# Nanobody mutations against a YncE family protein

The target was a YncE family protein from Gammaproteobacteria.

Target sequence: MPIQLFVTPDSRTLVVANQGSREKPGNSVSVVDLEGFKVTKTVETGAGAHGVVIDREGRYAYVTNSFADSVSKVDVKAGKVVGTVPVSKNPNGINMTP

Starting nanobody, numbered sequentially: QVQLQESGGGLVQAGGSLRLSCAASGITGDVLLMAWYRQTPGKQRERIAIIFINGDINYVDSVKGRFTISRDDAKNTMYLQMNSLIPEDTAVYYCNLLLREGGKLYPFWGRGTQVTVSS

A model of the two together, with the target as the first chain:
Amino acid sequence: MPIQLFVTPDSRTLVVANQGSREKPGNSVSVVDLEGFKVTKTVETGAGAHGVVIDREGRYAYVTNSFADSVSKVDVKAGKVVGTVPVSKNPNGINMTP
Amino acid sequence: QVQLQESGGGLVQAGGSLRLSCAASGITGDVLLMAWYRQTPGKQRERIAIIFINGDINYVDSVKGRFTISRDDAKNTMYLQMNSLIPEDTAVYYCNLLLREGGKLYPFWGRGTQVTVSS
Repeated sequence: MPIQLFVTPDSRTLVVANQGSREKPGNSVSVVDLEGFKVTKTVETGAGAHGVVIDREGRYAYVTNSFADSVSKVDVKAGKVVGTVPVSKNPNGINMTP
Repeated sequence: QVQLQESGGGLVQAGGSLRLSCAASGITGDVLLMAWYRQTPGKQRERIAIIFINGDINYVDSVKGRFTISRDDAKNTMYLQMNSLIPEDTAVYYCNLLLREGGKLYPFWGRGTQVTVSS
């Protein structure tokens, strides 16, 4: 089950959904460099950013936007959304394969 | 203000063990991870162990099987059990944590504790 963070396979980069609360939902993810222990990028995705998974190559993060009924594909190195896919209403989990 | 206090460092003979502690105070949000880094003079700081909010743990290969990270959430304290120490483990050990507060991430570092492994 996806949770609000995921580490790249090389263990160098962490992606964190800035989920917020139901009253003030977040809409972004942050990219954290674990070597230097610093936030390098914050990427807007969609309302209710929640679950994060990263592909086996560590290239793309897939972020559920629970209030926007979508999944954002984030290029981790570039720190930008490269695609957004609409999903069924209530995407409370992510089992997507790119 | 978050403060991190390391303890448990010192001089130990090769093959020996030490347990480091990192007590955190002033926590005002979610602690997403806590970690141990180490640094020898003239080298860059090296991440050696991380424990995440969900309990997942990651180690660098050079300490895997010898070091164990753990956490006592009731005390806001992280530990590093270091077994089978070798002179190459001599370093200043830093704890740190990543705090999420108000939708932002804040890294915090401890001041470090010296570990010296004699041959």

All structures and binding effects described here were predicted by computation, and none was measured.

## 1. p.Arg100Leu

Arg100, in the binder's CDR3, hydrogen-bonded to the backbone of target Ala17. With leucine there, the variant ranked far lower than the starting design. It could not be placed reliably on the target, leaving no contacts to explain the loss in this background.

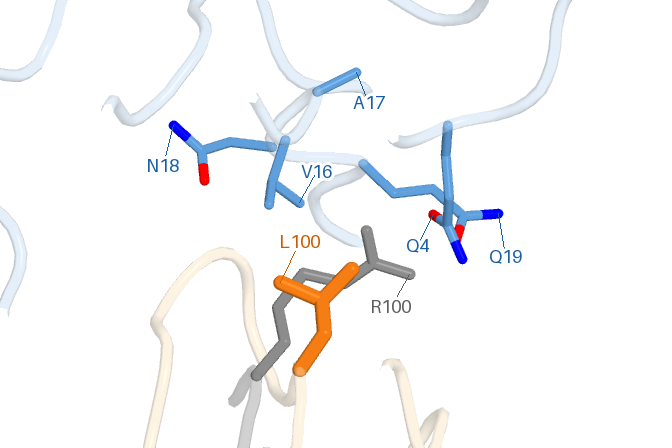
Mutation p.Arg100Leu near target Ala17 and Asn18, with the old side chain gray, the new one orange and target residues blue. In every panel, a dashed line is a polar contact in that particular model; only those that persist from model to model count as bonds in the text.

## 2. p.Leu33Arg and p.Leu105Ile

CDR1 Leu33 rested against target Phe37, while CDR3 Leu105 covered target Val16, Ser30 and Val39. Mutating both made predicted binding much weaker. The binder shifted: Arg33 only grazed target Leu34 and Phe37, Ile105 moved onto Phe37, and framework Tyr37 and Arg47 lost hydrogen bonds to the target backbone. A charge may have suited this hydrophobic patch poorly, though neither mutation was tested alone.

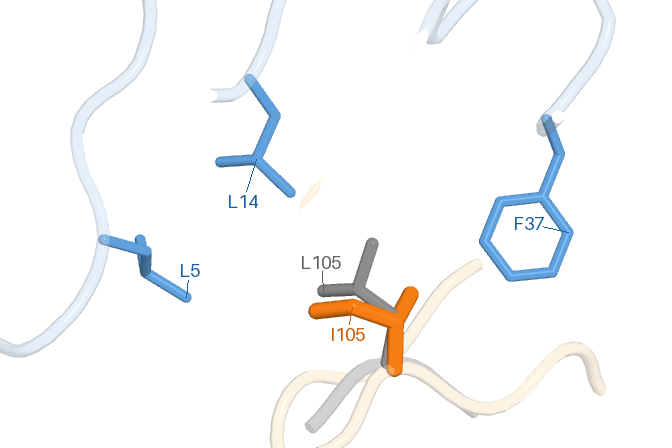
Mutation p.Leu105Ile with target Leu5, Leu14 and Phe37, the old binder superposed on the new pose.

## 3. p.Ile53Gln and p.Pro107Ala

CDR2 Ile53 brushed target Leu5, and CDR3 Pro107 lay against target Phe37. The double mutant came out far behind in the prediction. Gln53 found no stable partner, Ala107 still met Phe37, and binder Asn54 left target Ile3. Losing proline's rigidity might have loosened CDR3, but the two effects could not be separated.

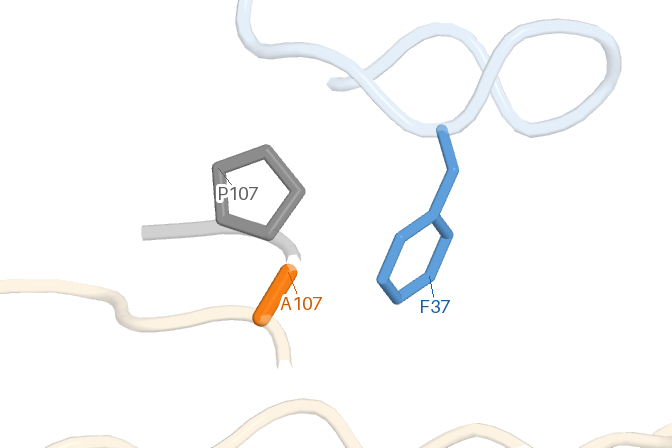
Mutation p.Pro107Ala beside target Phe37.

## 4. p.Leu97Glu

Leu97 of CDR3 made only glancing contact with target Phe37. Glutamate brought a large predicted loss. It held no steady target contact, and binder Arg47, Ile50 and Asn58 lost interactions with target Glu35, Leu34 and Ser11, respectively. Such scattered changes suggested that a hydrophobic residue here supported the binder's own structure.

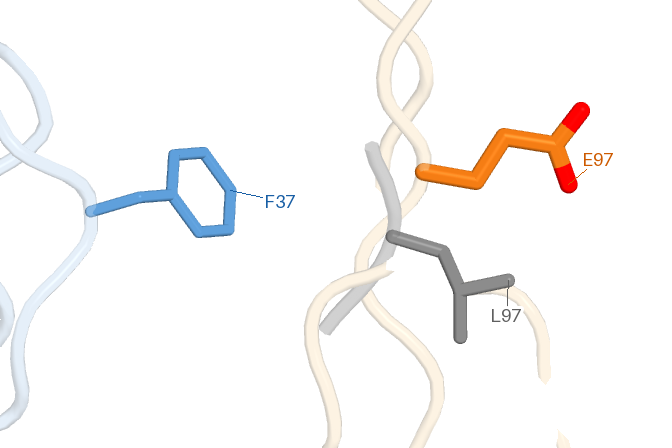
Mutation p.Leu97Glu shown with target Phe37.

## 5. p.Leu98Ile

The next CDR3 residue, Leu98, packed against target Phe37. Its isomer was far inferior by the score. Ile98 kept that contact and added target Val32, so the contacts did not explain the drop; branching closer to the backbone may have fitted poorly.

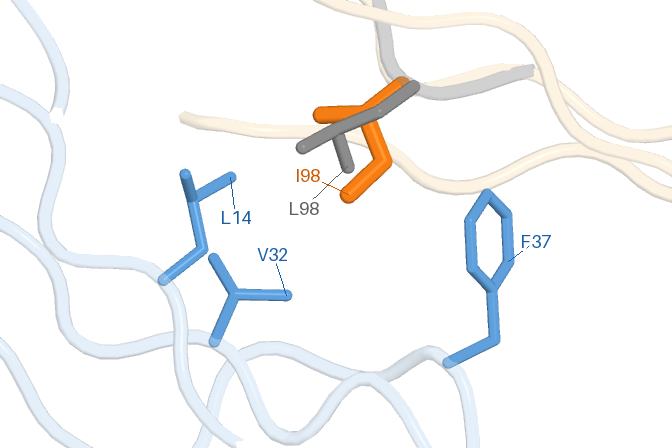
Mutation p.Leu98Ile among target Leu14, Val32 and Phe37.

## 6. p.Arg100Lys

This mutation kept the charge of binder Arg100, which bonded to the backbone of target Ala17. Predicted binding was essentially unchanged, and the starting sequence remained the working design. Lys100 merely skimmed target Val16 and Asn18, so the Ala17 bond appeared dispensable. New packing by binder Ile53 and Leu105 may have offset losses elsewhere, including the salt bridge to target Glu35.

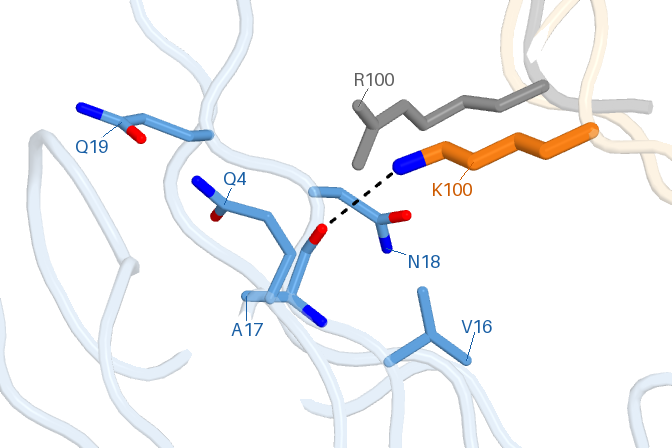
Mutation p.Arg100Lys near target Val16, Ala17 and Asn18.

## 7. p.Leu32Asn

In CDR1, Leu32 sat against target Val16. The asparagine variant ranked far lower. No trustworthy binding geometry emerged, although a polar amide would plausibly be costly to bury against valine.

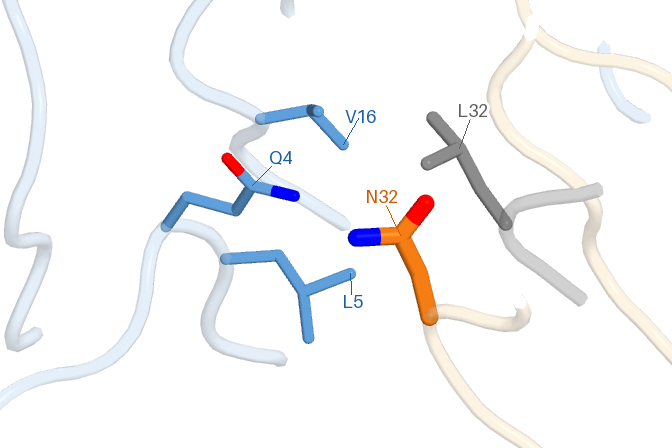
Mutation p.Leu32Asn with target Gln4, Leu5 and Val16.

## 8. p.Leu98Trp

Tryptophan replaced binder Leu98, a partner of target Phe37. Predicted binding was weaker. The indole spread across target Val32, Leu34, Phe37 and Lys38, but binder Leu33, Ile50 and Phe52 each lost packing. The larger ring probably gained its contacts at its neighbours' expense.

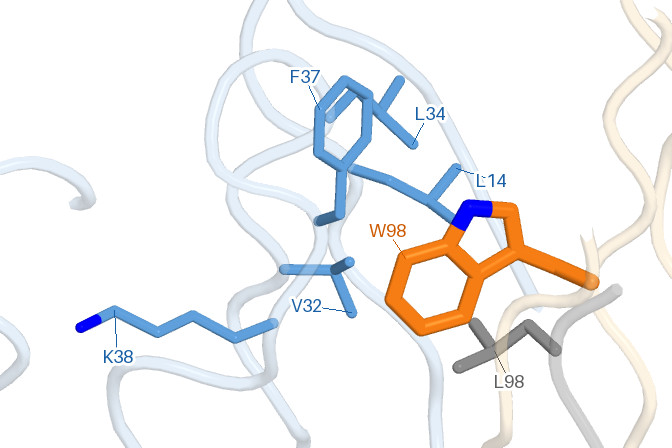
Mutation p.Leu98Trp among target Val32, Leu34, Phe37 and Lys38.

## 9. p.Leu32Val

Binder Leu32, which contacted target Val16, was shortened to valine. This variant came out ahead in the prediction and became the working design. The valine lightly touched target Ile3, Leu5, Leu14 and Val16, while binder Asp30, Ile53 and Arg100 gained packing against Ile3 and Asn54 lost it. A smaller, still hydrophobic side chain may have let the loops settle around that residue.

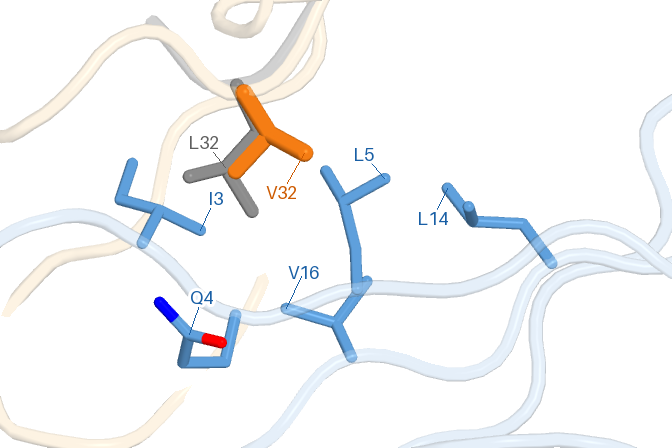
Mutation p.Leu32Val with target Ile3, Leu5, Leu14 and Val16.

## 10. p.Pro107Trp and p.Phe108Met

In CDR3, Pro107 leaned on target Phe37, which Phe108 scarcely reached. The paired mutations ranked lower than the new working design. Trp107 packed against target Leu34 and Phe37 and hydrogen-bonded to the latter's backbone, while Met108 made no lasting contact. Binder Leu33 and Asn96 lost Phe37, suggesting crowding, though either mutation could have been responsible.

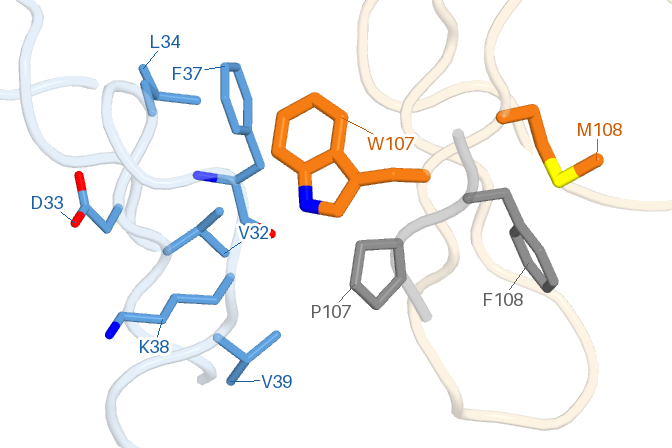
Mutations p.Pro107Trp and p.Phe108Met near target Leu34 and Phe37.

## 11. p.Leu33Phe

An aromatic ring replaced binder Leu33, which had packed against target Phe37. The predicted loss was large. Phe33 reached both target Leu34 and Phe37, but despite some gains elsewhere, binder Arg47 lost its salt bridge to target Glu35 and binder Ile53 left target Ile3. The extra bulk probably disturbed the surrounding fit.

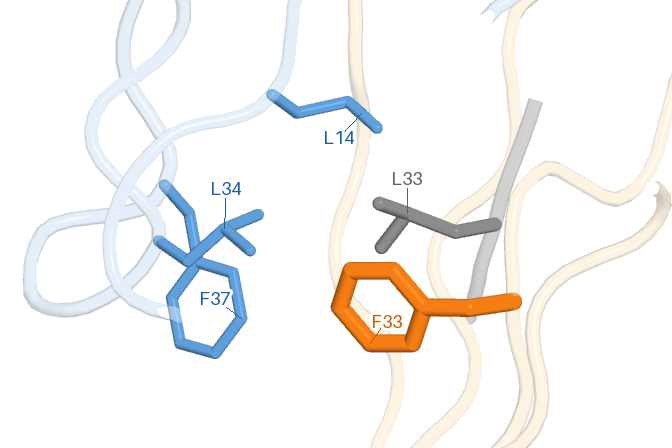
Mutation p.Leu33Phe beside target Leu14, Leu34 and Phe37.

## 12. p.Asn96Tyr and p.Leu98Trp

CDR3 Asn96 and Leu98 both bordered target Phe37. Enlarging them together left the variant far behind in the prediction. Tyr96 retained Phe37 and Trp98 spanned target Val32, Phe37, Lys38 and Val39. Binder Leu33 and Ile50 lost packing, as with tryptophan alone, again pointing to overcrowding.

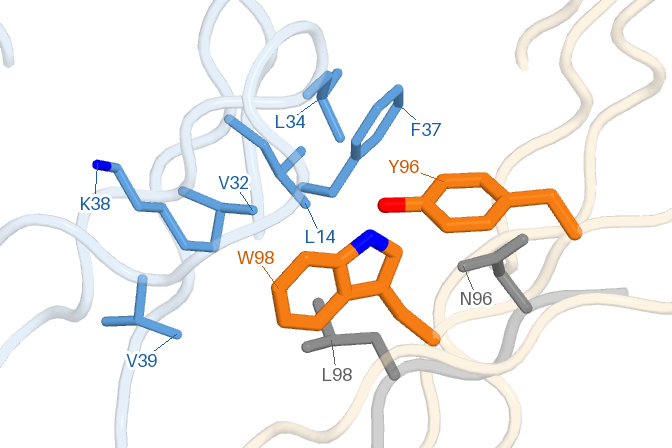
Mutations p.Asn96Tyr and p.Leu98Trp with target Val32, Phe37, Lys38 and Val39.

## 13. p.Leu105Ala

Binder Leu105, lying across target Val16, Ser30 and Val39, was trimmed to alanine. Predicted binding was stronger, and the mutation joined p.Leu32Val in the working design. The Ala105 backbone hydrogen-bonded to target Ser30, and that of binder Gly103 to target Asn18 and Ser28. Binder Val32 also settled against target Val16, though binder Asn58 lost its bond to target Ser11. Removing bulk apparently let the CDR3 main chain approach the target.

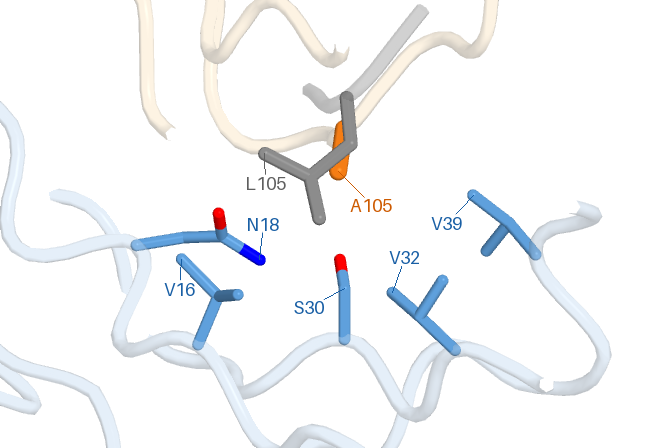
Mutation p.Leu105Ala near target Val16, Asn18, Ser30 and Val39.

## 14. p.Leu97Met

Methionine replaced binder Leu97, at the fringe of target Phe37. The variant ranked about level with the working design and was not kept. Met97 touched Phe37 just as faintly, consistent with a position that needed hydrophobic character more than an exact shape.

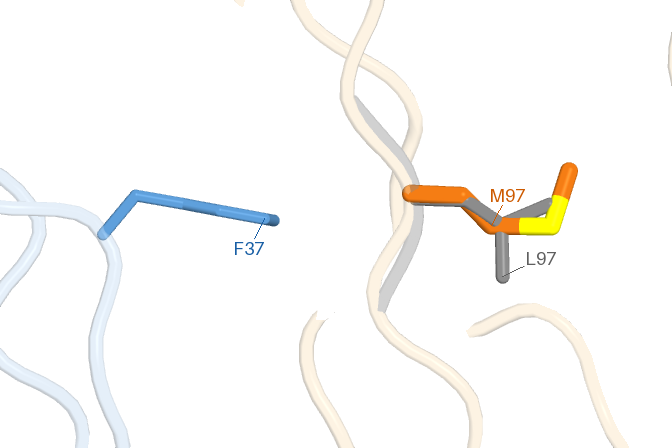
Mutation p.Leu97Met shown with target Phe37.

## 15. p.Ile53Gln and p.Arg100Leu

By now binder Ile53 and Arg100 both packed against target Ile3, with Arg100 also contacting target Asn18 and bonding to the Ala17 backbone. Mutating both gave a predicted gain, and the pair was carried forward. Gln53 kept its packing and hydrogen-bonded to the backbone of target Met1 and Ile3, while Leu100 still lay against Ile3 and Asn18. Framework Tyr37 gained packing with target Leu34, although the CDR3 bonds to target Ser28 and Ser30 disappeared.

Each mutation had earlier appeared in a much lower-ranked variant. The intervening changes may have positioned both residues to exploit Ile3, or the two may have depended on each other; neither could be credited alone.

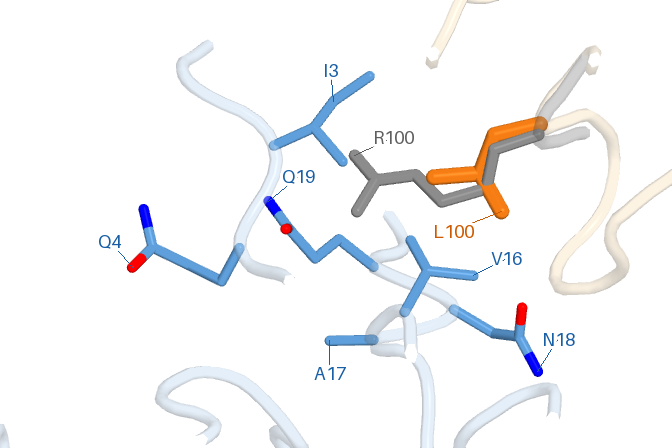
Mutation p.Arg100Leu with target Ile3, Ala17 and Asn18.

## 16. p.Asn96Met

Binder Asn96, tucked against target Phe37, became methionine. The result was far inferior by the score. Met96 still met Phe37, but the binder moved: its Val32 and Phe52 gained packing, while its Leu33 lost target Phe37 and its Tyr37 lost target Leu34. The longer side chain probably lacked room.

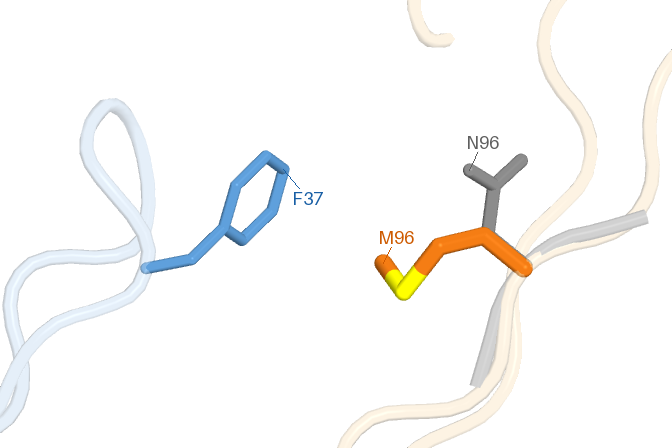
Mutation p.Asn96Met beside target Phe37, the old binder superposed on the new pose.

## The final design and the target's preferences

The best design was variant 15, which carried p.Leu32Val, p.Ile53Gln, p.Arg100Leu and p.Leu105Ala. It ranked far higher than the start, with a confidently predicted interface.

Final sequence: QVQLQESGGGLVQAGGSLRLSCAASGITGDVVLMAWYRQTPGKQRERIAIIFQNGDINYVDSVKGRFTISRDDAKNTMYLQMNSLIPEDTAVYYCNLLLLEGGKAYPFWGRGTQVTVSS

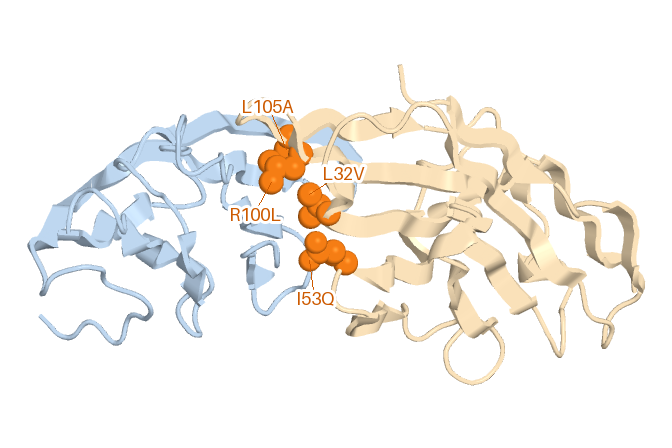
The whole final complex, with the target pale blue, the binder pale orange and side chains differing from the start as orange spheres.

The predictions favored a binder built around two hydrophobic target residues. Target Phe37 was surrounded by binder Leu33, Tyr37, Asn96, Leu98, Pro107 and Trp109, and target Ile3 by binder Asp30, Val32, Gln53 and Leu100. Binder Ile50 covered target Leu34, binder Phe52 covered target Leu5 and Val7, and framework Tyr37 and Arg47 hydrogen-bonded to the target backbone.

Around Phe37, the predictions favored keeping the existing fit: leucine at binder positions 33 and 98, compact asparagine at 96 and probably proline at 107, backed by leucine or methionine at 97. Elsewhere they favored small nonpolar residues at 32 and 105 and, in that background, a hydrogen-bonding glutamine at 53 paired with leucine at 100. They disfavored asparagine at 32, a negative charge at 97 and added bulk around Phe37, even where the larger side chain itself touched more of the target.